Side-chain swaps in a minibinder against bacterial adenylate kinase

The target is a bacterial adenylate kinase.

Target sequence: MPDKDLFVVFTGAPGCGKGTQARILCEKAGICHLSTGEMLRAEIKRETPLGKELKMALDDGGFASDELIIRMVEERIGKEDCRHGFLLDGFPRTLNQAEILEGMLAEKRQKLDAVIEIQVPDEIIMERILGRYACMKCGRGYHDKFLKPKIYGVCDECGGTEFSRRHDDNRTTVHNRLVNFRALTYPTIPFFEKKGLLRCVDGTGTIEAVAGKIERVLGLTE

Starting binder sequence: QLGKYISLKTAKKLKKKMEKKIRKEYKKSDKPLSDKKKVKLLQEFYKLAEAKAGKGKKSSFKGGEKPIDLSSFLEKEINEFSKLFNELDKEKQQ

In silico complex, binder last:
Amino acid sequence: MPDKDLFVVFTGAPGCGKGTQARILCEKAGICHLSTGEMLRAEIKRETPLGKELKMALDDGGFASDELIIRMVEERIGKEDCRHGFLLDGFPRTLNQAEILEGMLAEKRQKLDAVIEIQVPDEIIMERILGRYACMKCGRGYHDKFLKPKIYGVCDECGGTEFSRRHDDNRTTVHNRLVNFRALTYPTIPFFEKKGLLRCVDGTGTIEAVAGKIERVLGLTE
Amino acid sequence: QLGKYISLKTAKKLKKKMEKKIRKEYKKSDKPLSDKKKVKLLQEFYKLAEAKAGKGKKSSFKGGEKPIDLSSFLEKEINEFSKLFNELDKEKQQ
């Protein structure tokens, strides 16, 4: 059953747990986790011609063009370790990007197996983001309600005692990001649905329960 | 492969047009705009920008006009309009 190649996209509102679920699935299925944020940083750090173009675009306070992003994705998926599958996380973010991605894969005679929409009500997203914080030393994530250190004020992973929250983890900023997602990214949902690729997953509950739901919709369990 | 682009001149014009429209919507009411109205305004901006976008590479531009990638333009400006929504919402709540 797990012998099949797997090519997927994860999508969902900010705070839906997309990144966490992506890491779990990629580790379990043995496929590449293609986080566009991580790929951007890696290209810039390597100082490739592409990395220099990306750095210039971001240094101006802008966003990387679709051409740069798709070149980055194309180069990455062409590597041998992605031969049997990948999960795209953070791309596409617009309908135009979704169309470009489809065209690029078609040229390579590749197809997506599914697009997973991780669905979480706005109220739960708000609670997740407003309550989260992280250890400053090691980056381990915590939550005011759902995941606290075993010893108050002491990180379970590294013993660090300094914690931080993102300055943009506030009600107004999160609200704006949800509105922007609905205006900009959500139109990719009917695009993929029309092609028979969309799989909706209830993203509420424990991390393990959501991972199980994802595996079931992908046909990876009994 | 081919992306979509918009000229700097057109981008500035669309930005000003949408900013004026947002301010007009706030003048119609004593209350902040609903999320539904905000999404509609942003989607209208999306459609207008897409309608003005051309296909092709940056090198097809002439006359020294700098091409702007459609998706990055949309992401940037929608973030800026969200800041404008926040400012105008605060004015209506005071």

Every structure and every effect on binding described here is predicted by computation, not measured.

Round 1. The first swap is I78F, in helix 3 of the binder, and predicted affinity rises. Isoleucine lies against target N180 and L184; phenylalanine keeps both and also reaches A183. The broader ring probably covers more of this partly nonpolar helix face. The I78F design becomes the parent, the best so far and the base for the next swap.

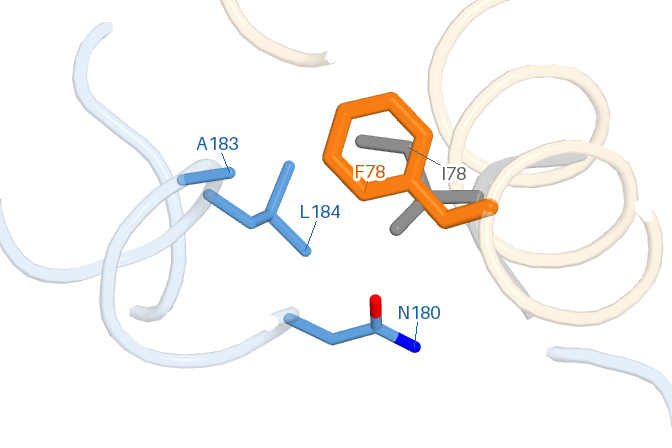
I78F beside target N180, A183 and L184, with the old side chain gray, the new one orange and target residues blue. These views use one predicted model apiece and draw its polar contacts as dashes; the text counts only contacts that most of the models share.

Round 2. F78E goes in at the same position. The modelled interaction gets far weaker, and the binder no longer has a reliable placement on the target. With no new contacts to read, the likely reason is that a carboxylate is costly to bury against target A183 and L184, where the ring sat. The parent keeps F78.

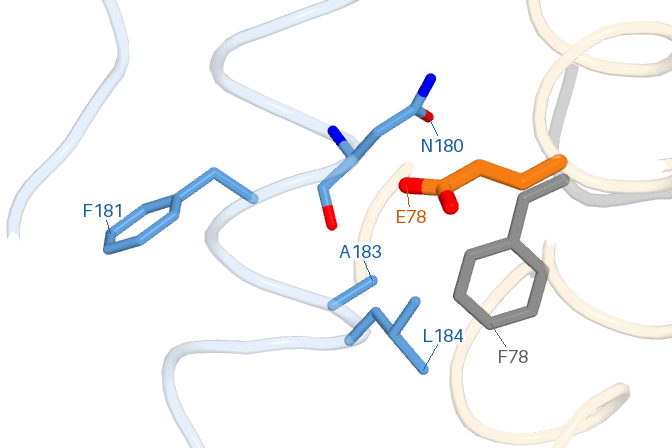
F78E with target N180, F181, A183 and L184.

Round 3. Y5K in strand 1, D69Q in strand 3 and S82H in helix 3 go in together, and predicted affinity falls. Binder Y5 hydrogen-bonds to target E67, whereas lysine finds no lasting partner. Q69 rests on target S65 as the aspartate did. H82 keeps serine's hydrogen bond to target N180, adds bonding to N176 and reaches V179. Elsewhere, binder L2 meets target E67, but binder V39 leaves target A183 and binder E75 leaves target L184. A better-connected position 82 does not ensure a better design, though no single swap can be blamed. All are dropped.

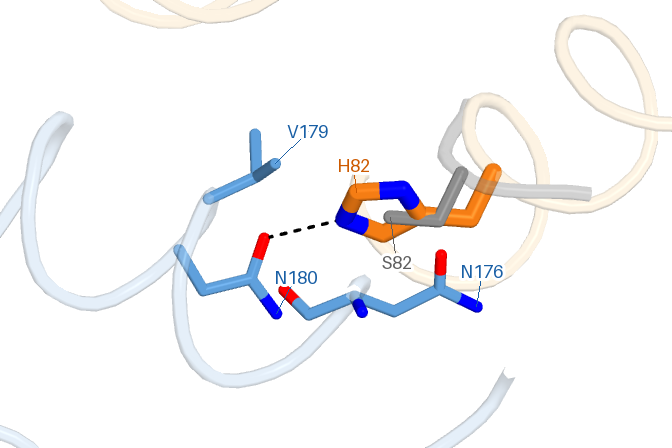
S82H with target N176, V179 and N180.

Round 4. With K4F in strand 1 and E75M and S82N in helix 3, the modelled interaction gets stronger. Binder K4 only grazes target N96, while phenylalanine lies across N96, E99 and I100. M75 gives up glutamate's salt bridge to target R93 but packs against that arginine and stays on F63 and L184, a setting that plausibly suits a flexible nonpolar chain. N82 does what serine did, touching target N176 and hydrogen-bonding to N180. Binder Y46 and E50 gain hydrogen bonds to target N96, although E50 also comes near the like-charged target E99. The credit belongs to the set, which passes whole into the new parent.

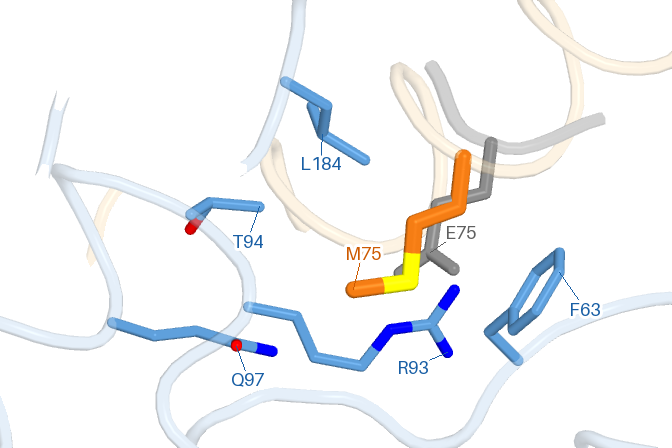
E75M with target F63, R93, T94, Q97 and L184.

Round 5. F4M, D69H and F78D are combined. Predicted affinity falls sharply, and the model cannot settle on a bound arrangement. The swaps remove the ring on target N96, E99 and I100, the aspartate that hydrogen-bonds to the backbone of target D66, and the ring on target A183 and L184. An acid at binder position 78 is a natural suspect after round 2, but the other swaps may contribute. The parent stands.

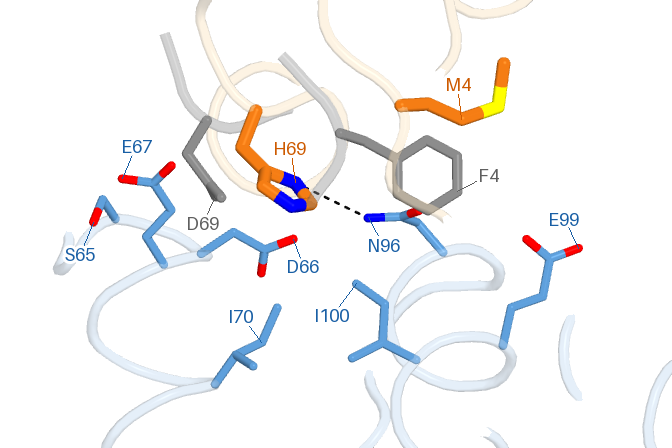
D69H and F4M with target S65, D66, E67, I70, N96, E99 and I100.

Round 6. E50W in helix 2 joins L70F and N82S in helix 3, and the modelled interaction gets much weaker. W50 leans on target N96, shedding glutamate's hydrogen bond there along with its closeness to E99. F70 also presses on target N96, which leucine only brushed. S82 holds the same contacts as asparagine. Binder Y46 and S71 make new hydrogen bonds to target N96, but S71 loses target T94 and Q97, and binder F4 loses target E99. The added rings may crowd the space around N96 and displace their neighbours. None of the swaps is kept.

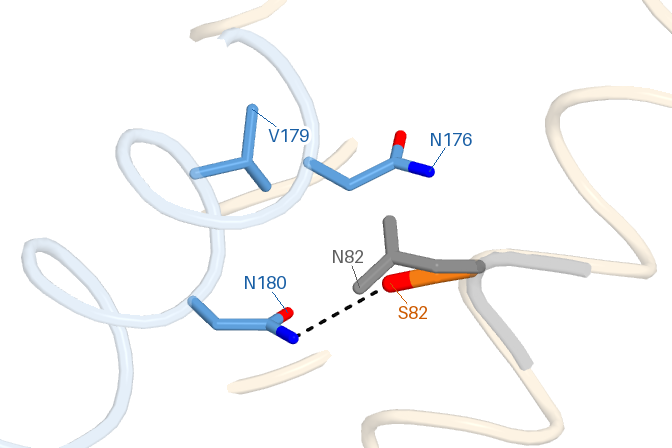
N82S with target N176, V179 and N180.

Round 7. V39W, alone in helix 2, brings a large fall in predicted affinity. Valine sits against target V179, R182 and A183. Tryptophan keeps V179 and R182 but misses A183, and farther along the helix binder E50 loses its hydrogen bond to target N96. The indole is probably too bulky to let the helix lie as before. V39 stays.

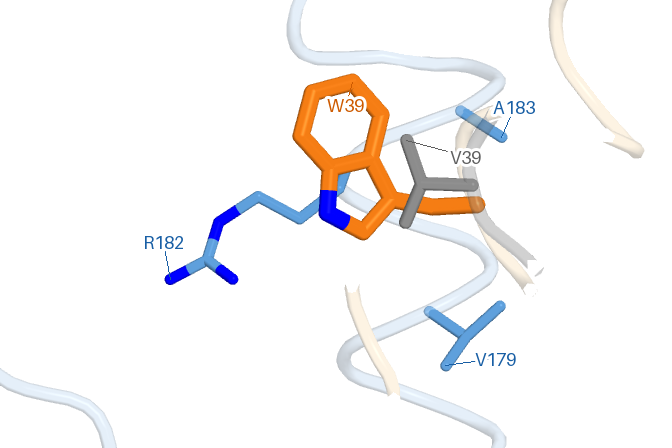
V39W with target V179, R182 and A183.

Round 8. F4K restores the starting residue in strand 1. The modelled interaction gets weaker. Lysine touches target N96 but not E99 or I100, and the hydrogen bonds from binder Y46 and E50 to the N96 side chain disappear. This isolates one part of round 4: the ring helps in this parent, perhaps by covering target I100 and steadying the neighbours of N96. Lysine forms no salt bridge with target E99 to compensate, and F4 is retained.

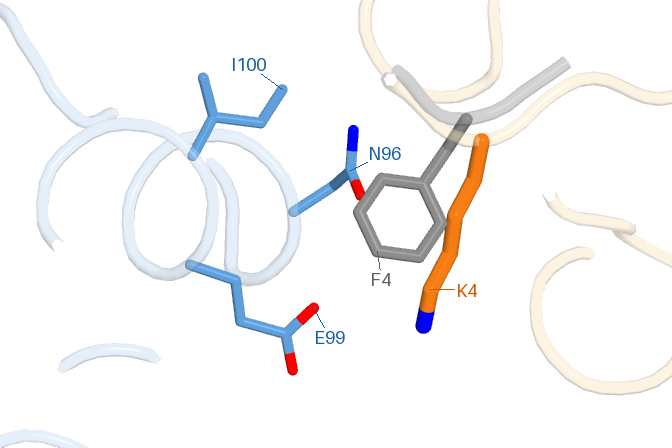
F4K with target N96, E99 and I100.

Round 9. The swap is S71N in helix 3, and predicted affinity falls steeply. Serine hydrogen-bonds to target D66 and T94 and touches Q97. Asparagine bonds instead to the backbone of target A64 and merely rests against D66. Binder F4, S72 and M75 also lose touch with target E99, F63 and R93, respectively. Polarity alone seems insufficient here, since the longer amide does not reproduce the bonds of the short hydroxyl. The parent is unchanged.

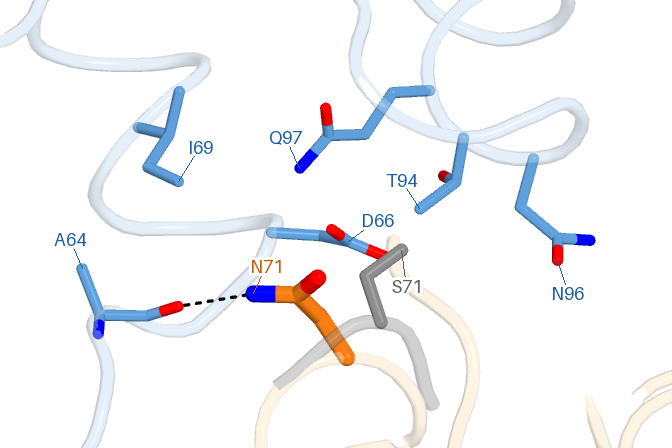
S71N with target A64, D66, I69, T94, N96 and Q97.

Round 10. Under M75H, also in helix 3, the modelled interaction gets weaker. Histidine keeps target F63 and L184 but loses methionine's contact with R93. Nearby, binder S71 comes away from target Q97 and binder K76 from target F63. A rigid, polar ring probably follows this surface less well than a flexible chain does. M75 remains.

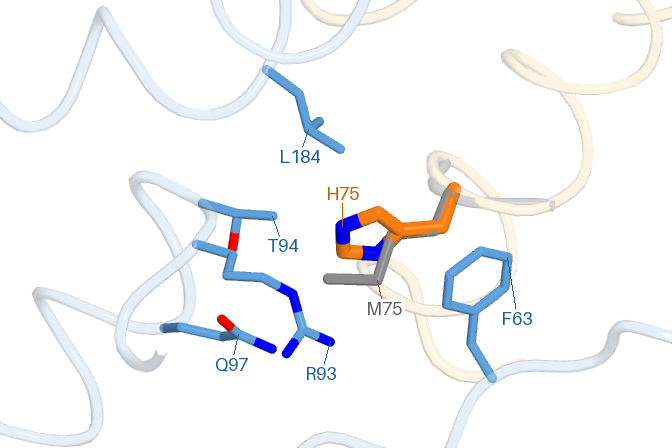
M75H with target F63, R93, T94, Q97 and L184.

Round 11. F4M is combined with S71Y and N86D in helix 3. Predicted affinity falls. M4 reaches only target N96, giving up E99 and I100. Y71 lies against target D66, T94 and L184 without serine's hydrogen bonds. D86 gains a hydrogen bond to target N176, which asparagine hardly touched, and binder L2 picks up target I70. Binder V39 loses target A183, while binder Y46 and E50 lose bonds to target N96. The losses at positions 4 and 71 echo rounds 8 and 9, but their shares cannot be separated. The set is discarded.

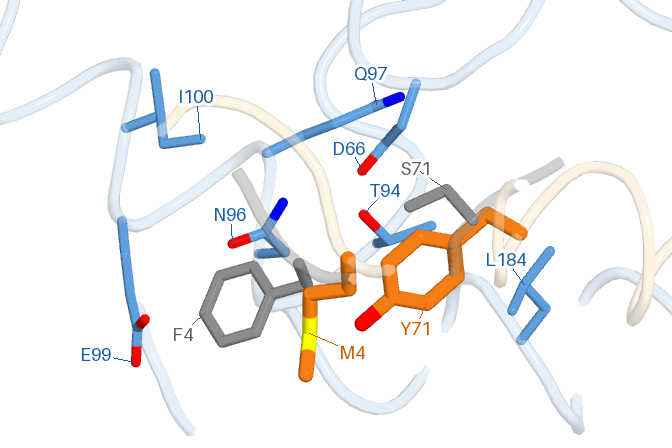
S71Y and F4M with target D66, T94, N96, Q97, E99, I100 and L184.

Round 12. L74Y changes another residue of helix 3, and the modelled interaction gets far weaker. Leucine and tyrosine both touch target L184, so the direct contact does not explain the drop. The differences lie elsewhere: binder F4 leaves target E99, and binder Y46 and E50 lose hydrogen bonds to target N96. The larger ring may disturb how the binder's helices sit together. The parent keeps L74.

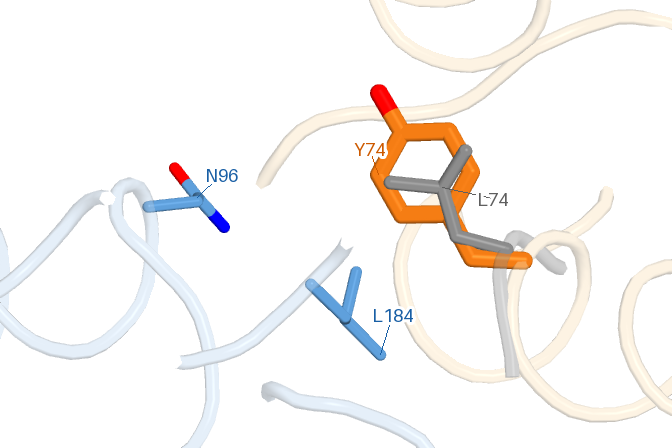
L74Y with target N96 and L184.

Round 13. V39L and E50K in helix 2 come with K55R in strand 2. Predicted affinity falls a long way. L39 holds target R182 and A183 but loses V179. K50 still hydrogen-bonds to target N96 and removes the like-charge pairing with E99, while R55 loses lysine's faint contact with that glutamate. Binder N86 gains target T172 and a bond to N176, but binder F4 loses target E99, and binder Y46 loses its bonds to target N96 and the L95 backbone. Relieving a repulsion does not rescue this set. A larger residue at 39 may again fit poorly, though it is not tested alone here. Nothing carries forward.

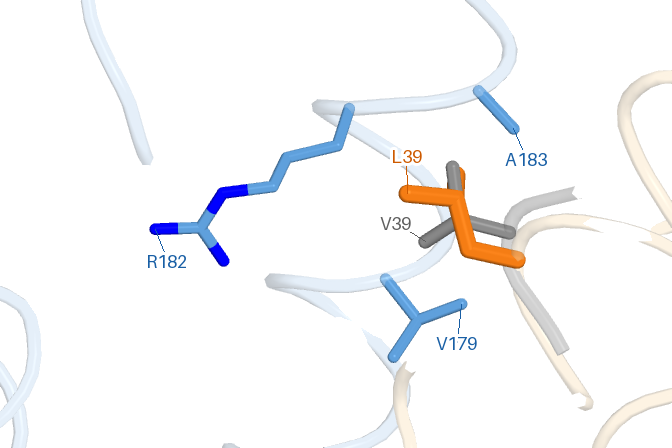
V39L with target V179, R182 and A183.

Round 14. With L70N in helix 3, the modelled interaction gets weaker. Leucine only skims target N96, and asparagine has no consistent contact. Binder F4 comes off target N96 and E99, and binder Y46 loses the backbone of target L95. New contacts from binder L2 to target I100 and from binder S71 to target D66 do not make up the difference. Leucine may matter mainly as a nonpolar support for its neighbours, and it stays.

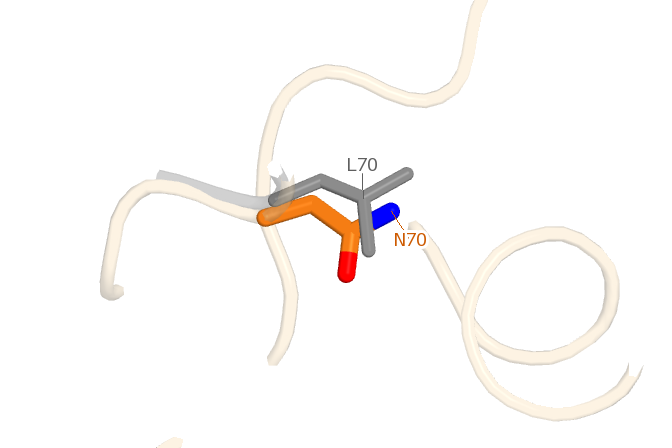
L70N, with the old binder overlaid on the new pose and no target residue near enough to draw.

Round 15. K38L is made in helix 2, and predicted affinity rises. Both side chains make only glancing contact with target H175 and V179, so the contacts offer no explanation. Leucine might stabilize the binder's helix or suit the edge of V179 better than a charge does, but these are conjectures. This design becomes the parent.

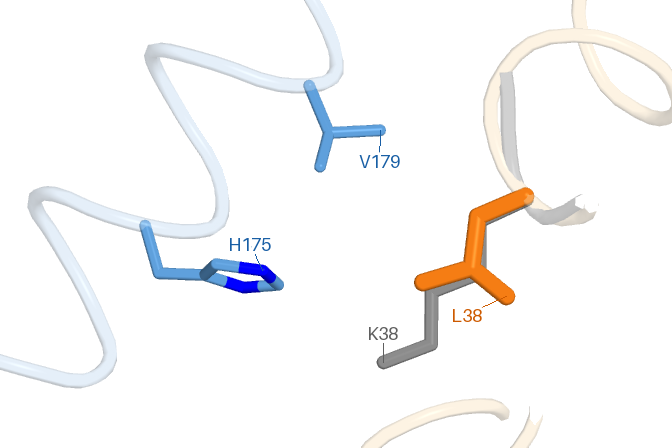
K38L with target H175 and V179.

Round 16. The swap is K55F in strand 2. The modelled interaction gets weaker. Lysine just reaches target E99, whereas phenylalanine finds no stable contact, and binder Q1 newly touches target E67. These small changes say little about the cause, although losing a positive charge near E99 could contribute. K55 is kept.

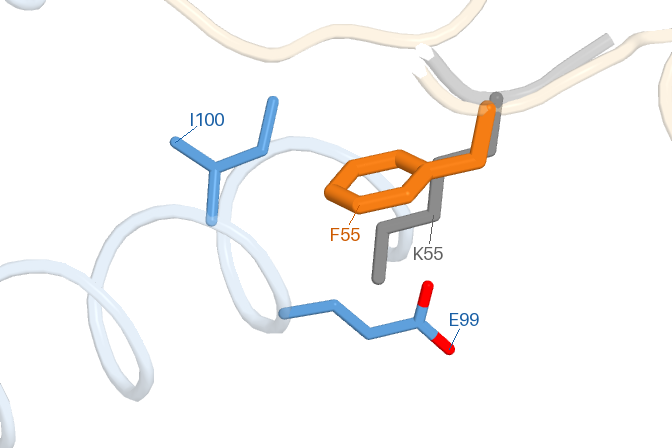
K55F with target E99 and I100.

Round 17. D69R in strand 3 is combined with K76G and F78M in helix 3. Predicted affinity falls heavily, leaving no trustworthy bound structure. In the parent, D69 touches target S65 and bonds to the D66 backbone, K76 rests on target F63, and F78 covers target N180, A183 and L184. Arginine might be expected to suit the acidic D66, but glycine removes a side chain and tends to loosen helices, and methionine lacks the ring's flat face. The cause cannot be assigned to any one swap, and the parent stands.

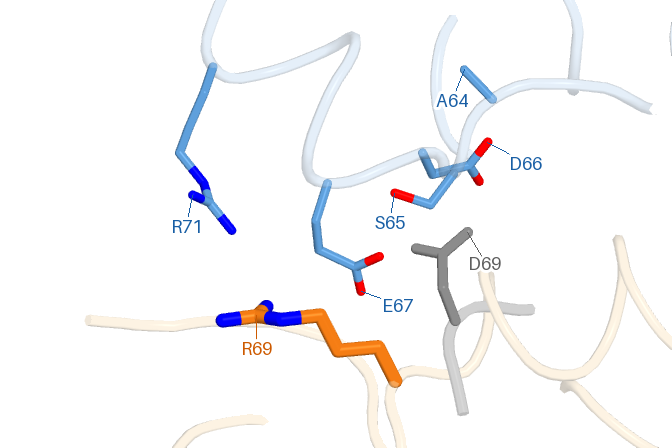
D69R with target A64, S65, D66, E67 and R71.

The best design is the one from round 15. It carries K4F, K38L, E75M, I78F and S82N, its predicted affinity is far above that of the start, and its interface is modelled with confidence.

Final binder sequence: QLGFYISLKTAKKLKKKMEKKIRKEYKKSDKPLSDKKLVKLLQEFYKLAEAKAGKGKKSSFKGGEKPIDLSSFLMKEFNEFNKLFNELDKEKQQ

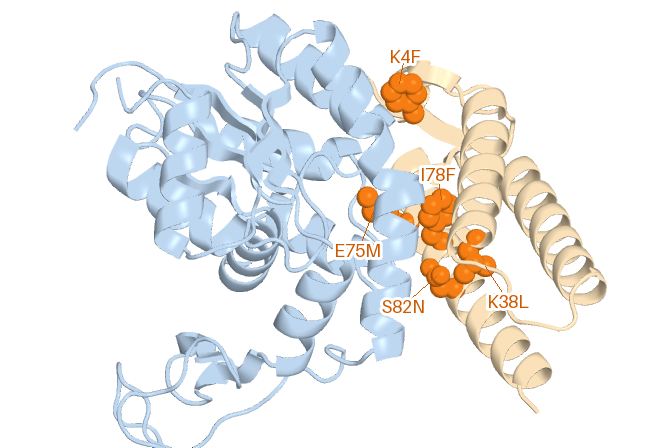
The whole final complex, with the target pale blue, the binder pale orange and side chains that differ from the start as orange spheres.

The predictions favor nonpolar side chains of well-matched size on the target helix running from V179 to L184. That means phenylalanine at binder position 78, valine at 39 and leucine at 74, with L42 and Q43 also resting on target A183. Beside them, methionine at 75 spans target F63, R93 and L184. Phenylalanine at 4 covers target N96, E99 and I100. At the margins, leucine is favored at 38 and 70 and lysine at 55, for less certain reasons.

Among polar contacts, the predictions favor serine at binder position 71, bonded to target D66 and T94. The best design also bonds binder Y46 and E50 to target N96, binder N79 and N82 to target N180, binder D35 to target H175 and binder D69 to the target D66 backbone, though none of these positions is tested alone.

The predictions argue against an acid at binder position 78, extra bulk at 39 or 74, histidine at 75, and replacements at 71 that forfeit serine's hydrogen bonds. They also warn against judging a swap by its own contacts, since many designs with lower predicted affinity lose contacts elsewhere, particularly around target N96 and E99.